The target is a PIN domain-containing protein from Euryarchaeota.

Target sequence: MKIVLDTNVLHDKEFLKWLKKSPHEPILSAVAYIEYLYHHAKKRGSYEEGKAYVDAFLNVLGIRVYPFDDECAKIVVKNALGRWDFSKNARDYMIGALAVKLNAPLITNNKKDFEWYSKVYTPNEFMKLMKDR

Starting nanobody, numbered sequentially along the chain: QVQLQESGGGLVQAGGSLRLSCAASGFTGTPDLMGWYRQAPGKEREFVAAINIVLVTYYADSVKGRFTISRDNAKNTVYLQMNSLKPEDTAVYYCAALNYLALDSRDYWGQGTQVTVSS

In silico complex, binder last:
Amino acid sequence: MKIVLDTNVLHDKEFLKWLKKSPHEPILSAVAYIEYLYHHAKKRGSYEEGKAYVDAFLNVLGIRVYPFDDECAKIVVKNALGRWDFSKNARDYMIGALAVKLNAPLITNNKKDFEWYSKVYTPNEFMKLMKDR
Amino acid sequence: QVQLQESGGGLVQAGGSLRLSCAASGFTGTPDLMGWYRQAPGKEREFVAAINIVLVTYYADSVKGRFTISRDNAKNTVYLQMNSLKPEDTAVYYCAALNYLALDSRDYWGQGTQVTVSS
């Protein structure tokens, strides 16, 4: 099934090894891609080196980057409306909006950032859920 | 035991060409990313070029159009064709390789090969 990955799970090697052997289709929001690419480009001191690293990583795992479109934007507004935290947490709403659009699980180490969505799991929770099926 | 062996360095006149090779051994499977870095005396290591397992290539701006990276996945070997060489290309060139999901996800490095471009 399609699953959406938050940036903070891309360091979990046990989960990534399990995911590579699984039938799931891992997806990264373009918003999460910005964060991951920026981190590696900054760490390595070069955009080209960072891009080479990130692209190879995504290719090995079969992770596809999905765009942030106008449907995602509408989902952000619908779920953020009436909350005081939009400007502070805009990133989380944008990443989660892709998961809502795809009706897909969101995998994150920070479930509290996504209390407005019901299909949110940690790596361990998702691996356990799929084992019980 | 992972080992990287560079070859093909040497002395060349400006405008000349060299071809570097790096054979990787001891990997389980084919390296996910292979590349070249260089370090001139008193400078930090800098990225030169990389090539991934599906042959997508990446170049530092300073070498685009002059250098070409390629790889032979069957031999776990990466090549760097360096054309139109300049004195500024003088450095020790290091091969690097990576397997992202191996137990050891650290980059592996060769010992380096000297490239000297005379004016």

Every gain, loss or lack of change described here, like every structure, is computed rather than measured.

## Round 1: Tyr59→Asn

What does Tyr59→Asn do in the binder's CDR2 loop?

It is predicted to be harmless, and the starting design is kept. Tyrosine and asparagine both only graze the target's Glu48, so the ring probably has little to contribute here.

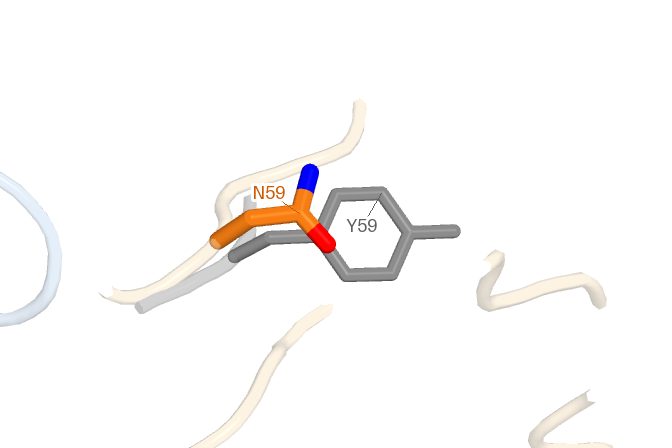
Tyr59→Asn, with the old side chain gray and the new one orange; target residues, blue in close-ups, are too distant to be drawn here. Here and below, any dashes link polar atoms that lie close in one sampled model; the text follows the consensus of the predictions, so the two can differ.

## Round 2: Tyr100→Trp

How does a larger ring fare in the binder's CDR3, with Tyr100→Trp?

The computed effect is neutral, so tyrosine stays. Tyrosine rests against the target's Tyr53, Ala56 and Phe57 and hydrogen-bonds to the backbone of Tyr53. Tryptophan gives up that bond and Ala56 but reaches the target's Val60, an exchange that seems to balance out.

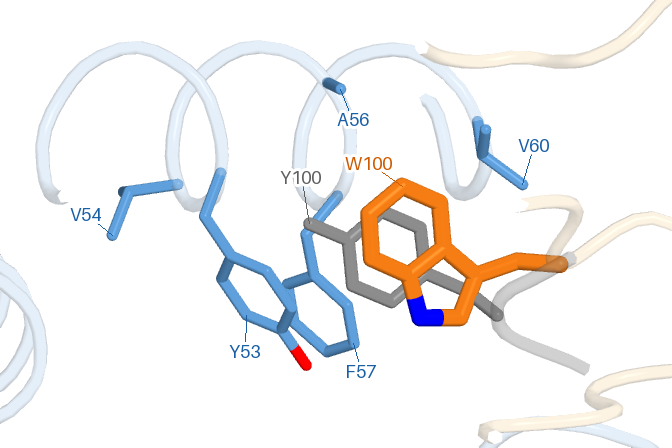
Tyr100→Trp beside target Tyr53, Ala56, Phe57 and Val60.

## Round 3: Tyr58→Leu

What follows when Tyr58→Leu puts an aliphatic side chain in CDR2?

This replacement is predicted to be very harmful and is dropped. The binder's tyrosine lies along the target's Lys51, Ala52 and Asp55, with a hydrogen bond to Asp55. The leucine variant cannot be placed reliably on the target, so its contacts are unknown, though losing the broad ring and its hydroxyl is a plausible cause.

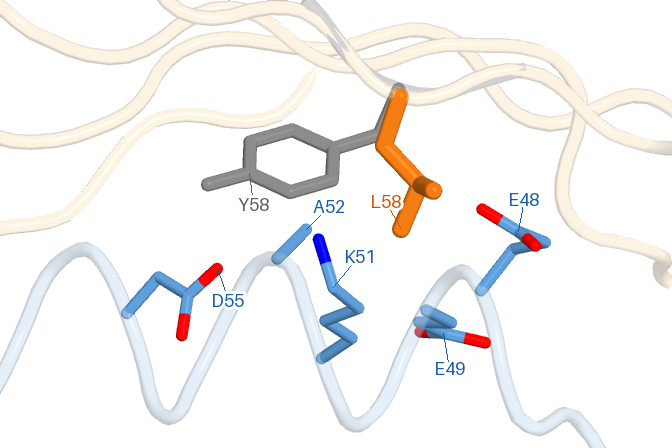
Tyr58→Leu, laid onto the earlier design's pose, with target Glu48, Glu49, Lys51, Ala52 and Asp55.

## Round 4: Tyr100→Phe

Tyr100→Phe removes a single hydroxyl from CDR3. What is the effect?

It is computed to be favorable, and this variant becomes the best design so far. Phenylalanine loses the hydrogen bond to the target's backbone, keeps contact with its Tyr53, Ala56 and Phe57, and adds Val60. This helical patch is largely nonpolar, so the bond may not have repaid the cost of taking a hydroxyl out of water.

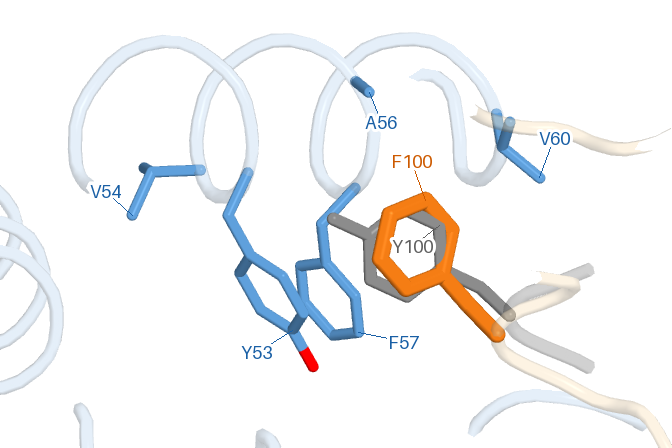
Tyr100→Phe among target Tyr53, Ala56, Phe57 and Val60.

## Round 5: Asn52→Thr

How does the binder respond to Asn52→Thr in CDR2?

The replacement is predicted to be helpful and is carried forward with Phe100. Asparagine hardly reaches the target's Ala56, whereas threonine sits against Ala56 and Val60 and hydrogen-bonds to the target's Asn59. A methyl paired with a hydroxyl appears to suit this mixed surface.

Other contacts shift too. Binder Phe47 gains target Ala52, binder Val56 meets target Asn59, and binder Tyr37 loses its hydrogen bond to target Glu49. Binder Tyr58 leaves target Lys51 and now bonds to Asp55 through that residue's backbone.

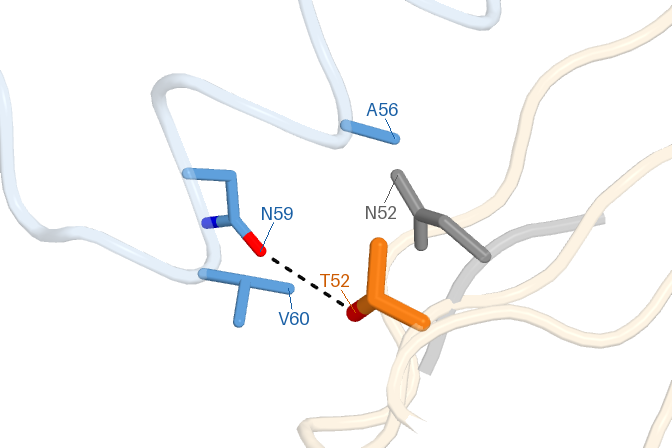
Asn52→Thr with target Ala56, Asn59 and Val60.

## Round 6: Leu33→Arg

What happens when Leu33→Arg brings a positive charge into CDR1?

The computed result is unfavorable, and leucine is retained. Leucine makes a nonpolar contact with the target's Ala56, while arginine loses it and ends up near the target's Arg44. Repulsion and lost packing probably outweigh the return of the hydrogen bond between binder Tyr37 and target Glu49.

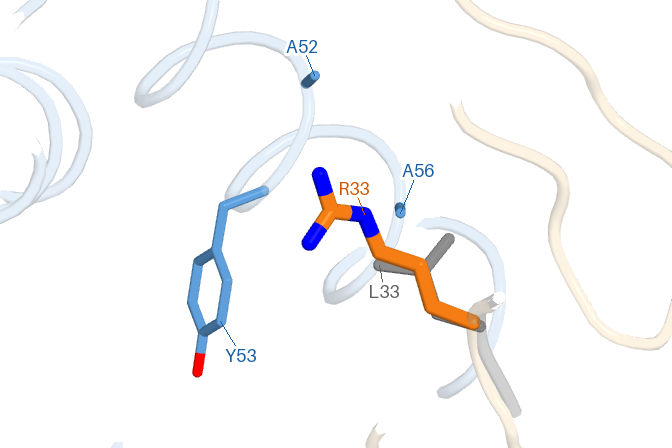
Leu33→Arg near target Ala52, Tyr53 and Ala56.

## Round 7: Tyr58→Asn

How does a small polar side chain compare with the ring in Tyr58→Asn?

Asparagine is computed to be strongly unfavorable and is not kept. In the best design so far, binder Tyr58 covers the target's Ala52, Asp55 and Ala56 and hydrogen-bonds to the backbone of the latter two. Asparagine touches only Ala52. Its amide can form hydrogen bonds, but seems too short to reach these partners.

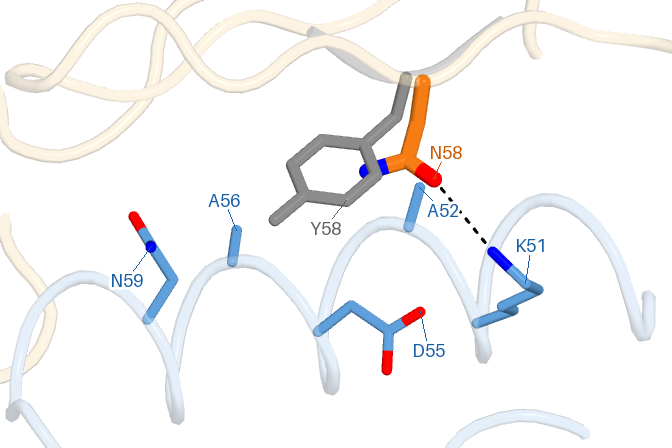
Tyr58→Asn with target Lys51, Ala52, Asp55, Ala56 and Asn59.

## Round 8: Leu101→Trp

What comes of adding bulk to CDR3 through Leu101→Trp?

It is predicted to be very harmful, so leucine remains. Leucine nestles among the target's Lys13, Leu16, Lys17 and Leu61, and its backbone hydrogen-bonds to Lys17. Tryptophan picks up the target's Lys20 but loses Lys13 and that bond.

Farther off, binder Thr52 parts from target Asn59 and Val60. Although some other contacts form, this suggests that the large ring fits only by disturbing the way the binder sits.

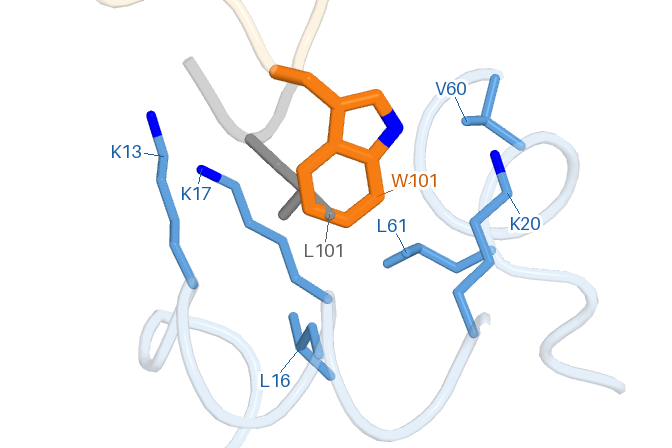
Leu101→Trp among target Lys13, Leu16, Lys17, Lys20, Val60 and Leu61.

## Round 9: Ala102→Asp

Ala102→Asp places a negative charge in CDR3. How does the design fare?

The prediction is that it is harmless but brings no gain, and alanine stays. Either residue hydrogen-bonds to the target's Lys13 through its own backbone, which may be why the side chain matters little. Aspartate forms no salt bridge with that lysine.

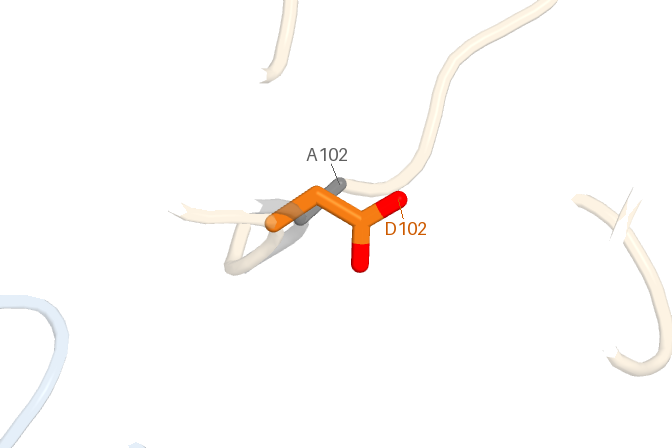
Ala102→Asp, with no target residue near enough to be drawn.

## Round 10: Leu101→Tyr

What does a single aromatic ring do in Leu101→Tyr?

This replacement is computed to be unfavorable and is set aside. Tyrosine lies against the target's Lys20 alone, giving up leucine's contacts with Lys13, Leu16, Lys17 and Leu61 and the backbone hydrogen bond. Together with tryptophan, it suggests that this site, built from leucines and lysine stems, prefers a compact aliphatic group.

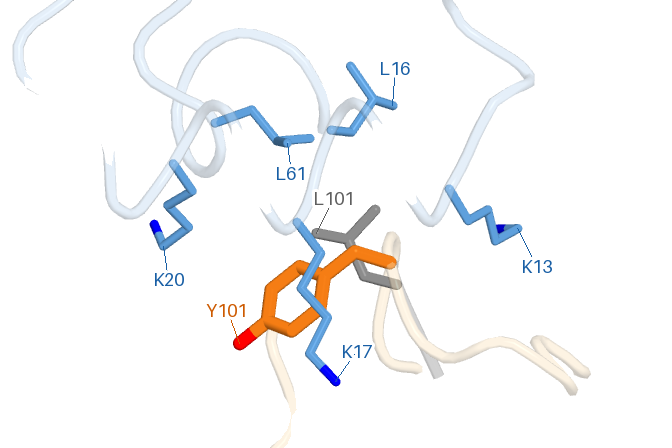
Leu101→Tyr beside target Lys13, Leu16, Lys17, Lys20 and Leu61.

## Round 11: Tyr58→Ile

Where does Tyr58→Ile, with its branched nonpolar side chain, leave the binder?

Isoleucine is predicted to be harmful, and tyrosine keeps its place. Packing against the target's Ala52 and Ala56 survives, but the Asp55 contact and the hydrogen bonds to the target's backbone disappear. Binder Phe47 and Asp61 also stop resting on target Glu48. Nonpolar contact apparently does only part of tyrosine's job. The contacts do not explain why isoleucine costs less than leucine.

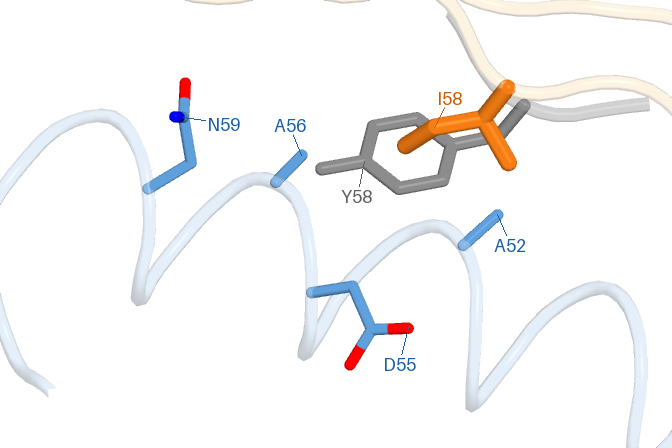
Tyr58→Ile with target Ala52, Asp55, Ala56 and Asn59.

## Round 12: Tyr58→Asp

What is the result of making this CDR2 position acidic with Tyr58→Asp?

It is computed to be highly unfavorable, leaving the best design so far unchanged. Aspartate keeps the target's Ala52 and forms a salt bridge with its Lys51, but sits near the like-charged Asp55 and loses tyrosine's hydrogen bonds. The salt bridge from binder Asp107 to target Arg44 also breaks. The new charge pair seems too little to cover these losses.

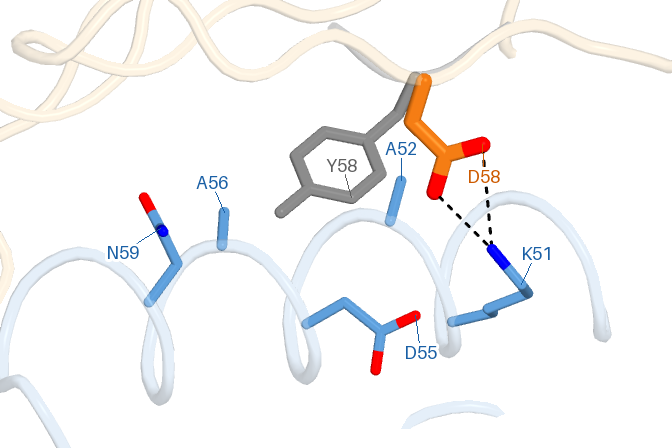
Tyr58→Asp near target Lys51, Ala52, Asp55, Ala56 and Asn59.

## Round 13: Tyr58→Arg

And what of the opposite charge, Tyr58→Arg?

Arginine is predicted to be severely harmful and is discarded. Pairing with the target's Asp55 is conceivable, but no dependable arrangement of the complex emerges, so there are no contacts to interpret. A long, flexible, charged chain presumably cannot reproduce tyrosine's flat packing and its bonds to the helix backbone.

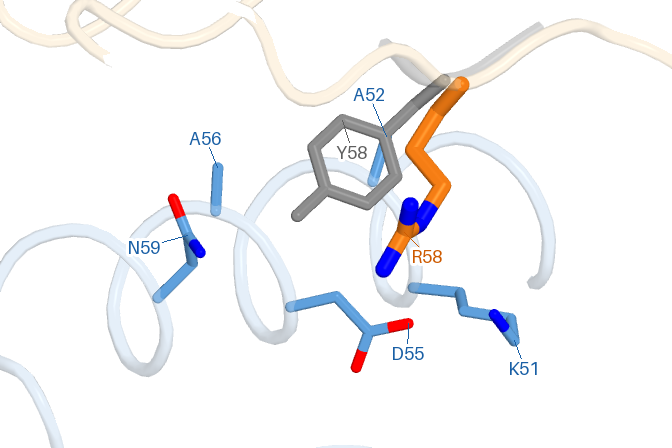
Tyr58→Arg, laid onto the earlier design's pose, with target Lys51, Ala52, Asp55, Ala56 and Asn59.

## Round 14: Phe100→Trp

How does Phe100→Trp turn out, now that phenylalanine is the point of comparison?

The replacement is computed to be unfavorable, so phenylalanine stays. Both rings touch the target's Tyr53, Ala56, Phe57 and Val60, and tryptophan even adds a hydrogen bond to Tyr53, so the contacts alone do not account for the result. It does agree with the earlier rounds, in which tryptophan ties with tyrosine and phenylalanine beats tyrosine. The patch may prefer a smaller ring without polar atoms.

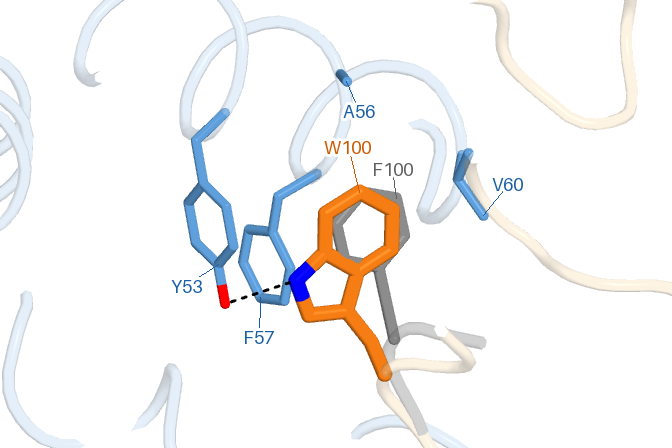
Phe100→Trp against target Tyr53, Ala56, Phe57 and Val60.

## Round 15: Val54→Asn

What changes when Val54→Asn introduces an amide into the binder's CDR2?

It is predicted to be helpful and is adopted. Valine only brushes the target's Asn59, whereas asparagine hydrogen-bonds to it. The likely benefit is that a polar target side chain gains a matching partner, alongside its existing bond to binder Thr52.

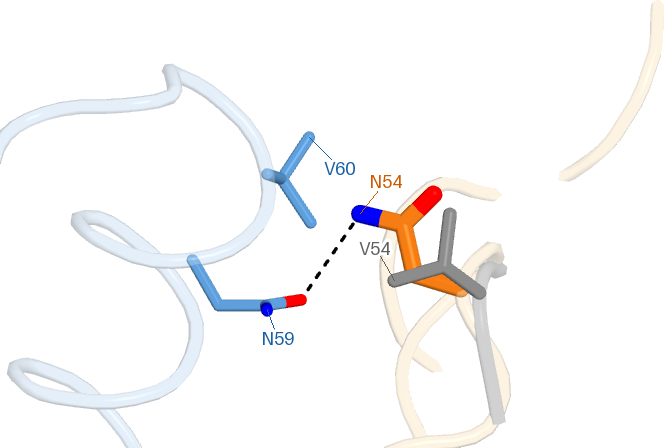
Val54→Asn with target Asn59 and Val60.

## The resulting design

The best design overall carries Asn52→Thr + Val54→Asn + Tyr100→Phe. Together these are computed to be strongly favorable relative to the start, and the interface is predicted with confidence.

Its sequence: QVQLQESGGGLVQAGGSLRLSCAASGFTGTPDLMGWYRQAPGKEREFVAAITINLVTYYADSVKGRFTISRDNAKNTVYLQMNSLKPEDTAVYYCAALNFLALDSRDYWGQGTQVTVSS

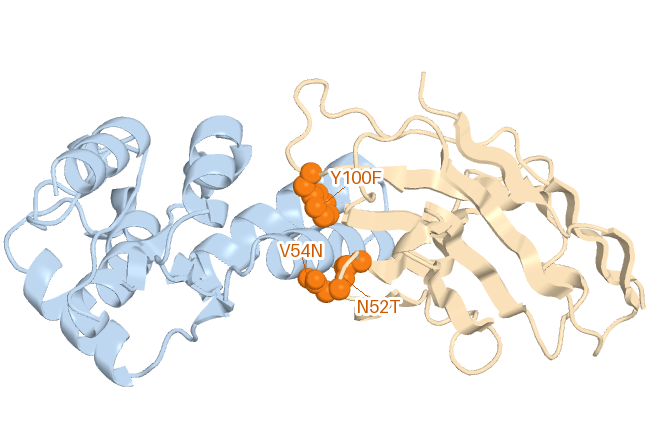
The whole final complex, with the target pale blue, the binder pale orange and the side chains that differ from the start as orange spheres.

The predictions favor a binder that covers the target's helical face from Ala52 to Val60. In CDR2, that means tyrosine at position 58 to pack along the helix and bond to its backbone, with small hydrogen-bonding residues, Thr52 and Asn54, facing the target's Asn59. In CDR3, it means phenylalanine at 100 for the nonpolar patch and leucine at 101 for the site around target Leu16 and Leu61. Binder positions 59 and 102 tolerate the replacements tried.

The predictions argue against aliphatic, small polar or charged substitutes for binder Tyr58, polar-bearing rings at 100, bulky aromatics at 101, and a positive charge at 33 near the target's Arg44. An added hydrogen bond or salt bridge is not enough by itself, and the favored side chains also appear to match the shape and polarity of the surface they cover.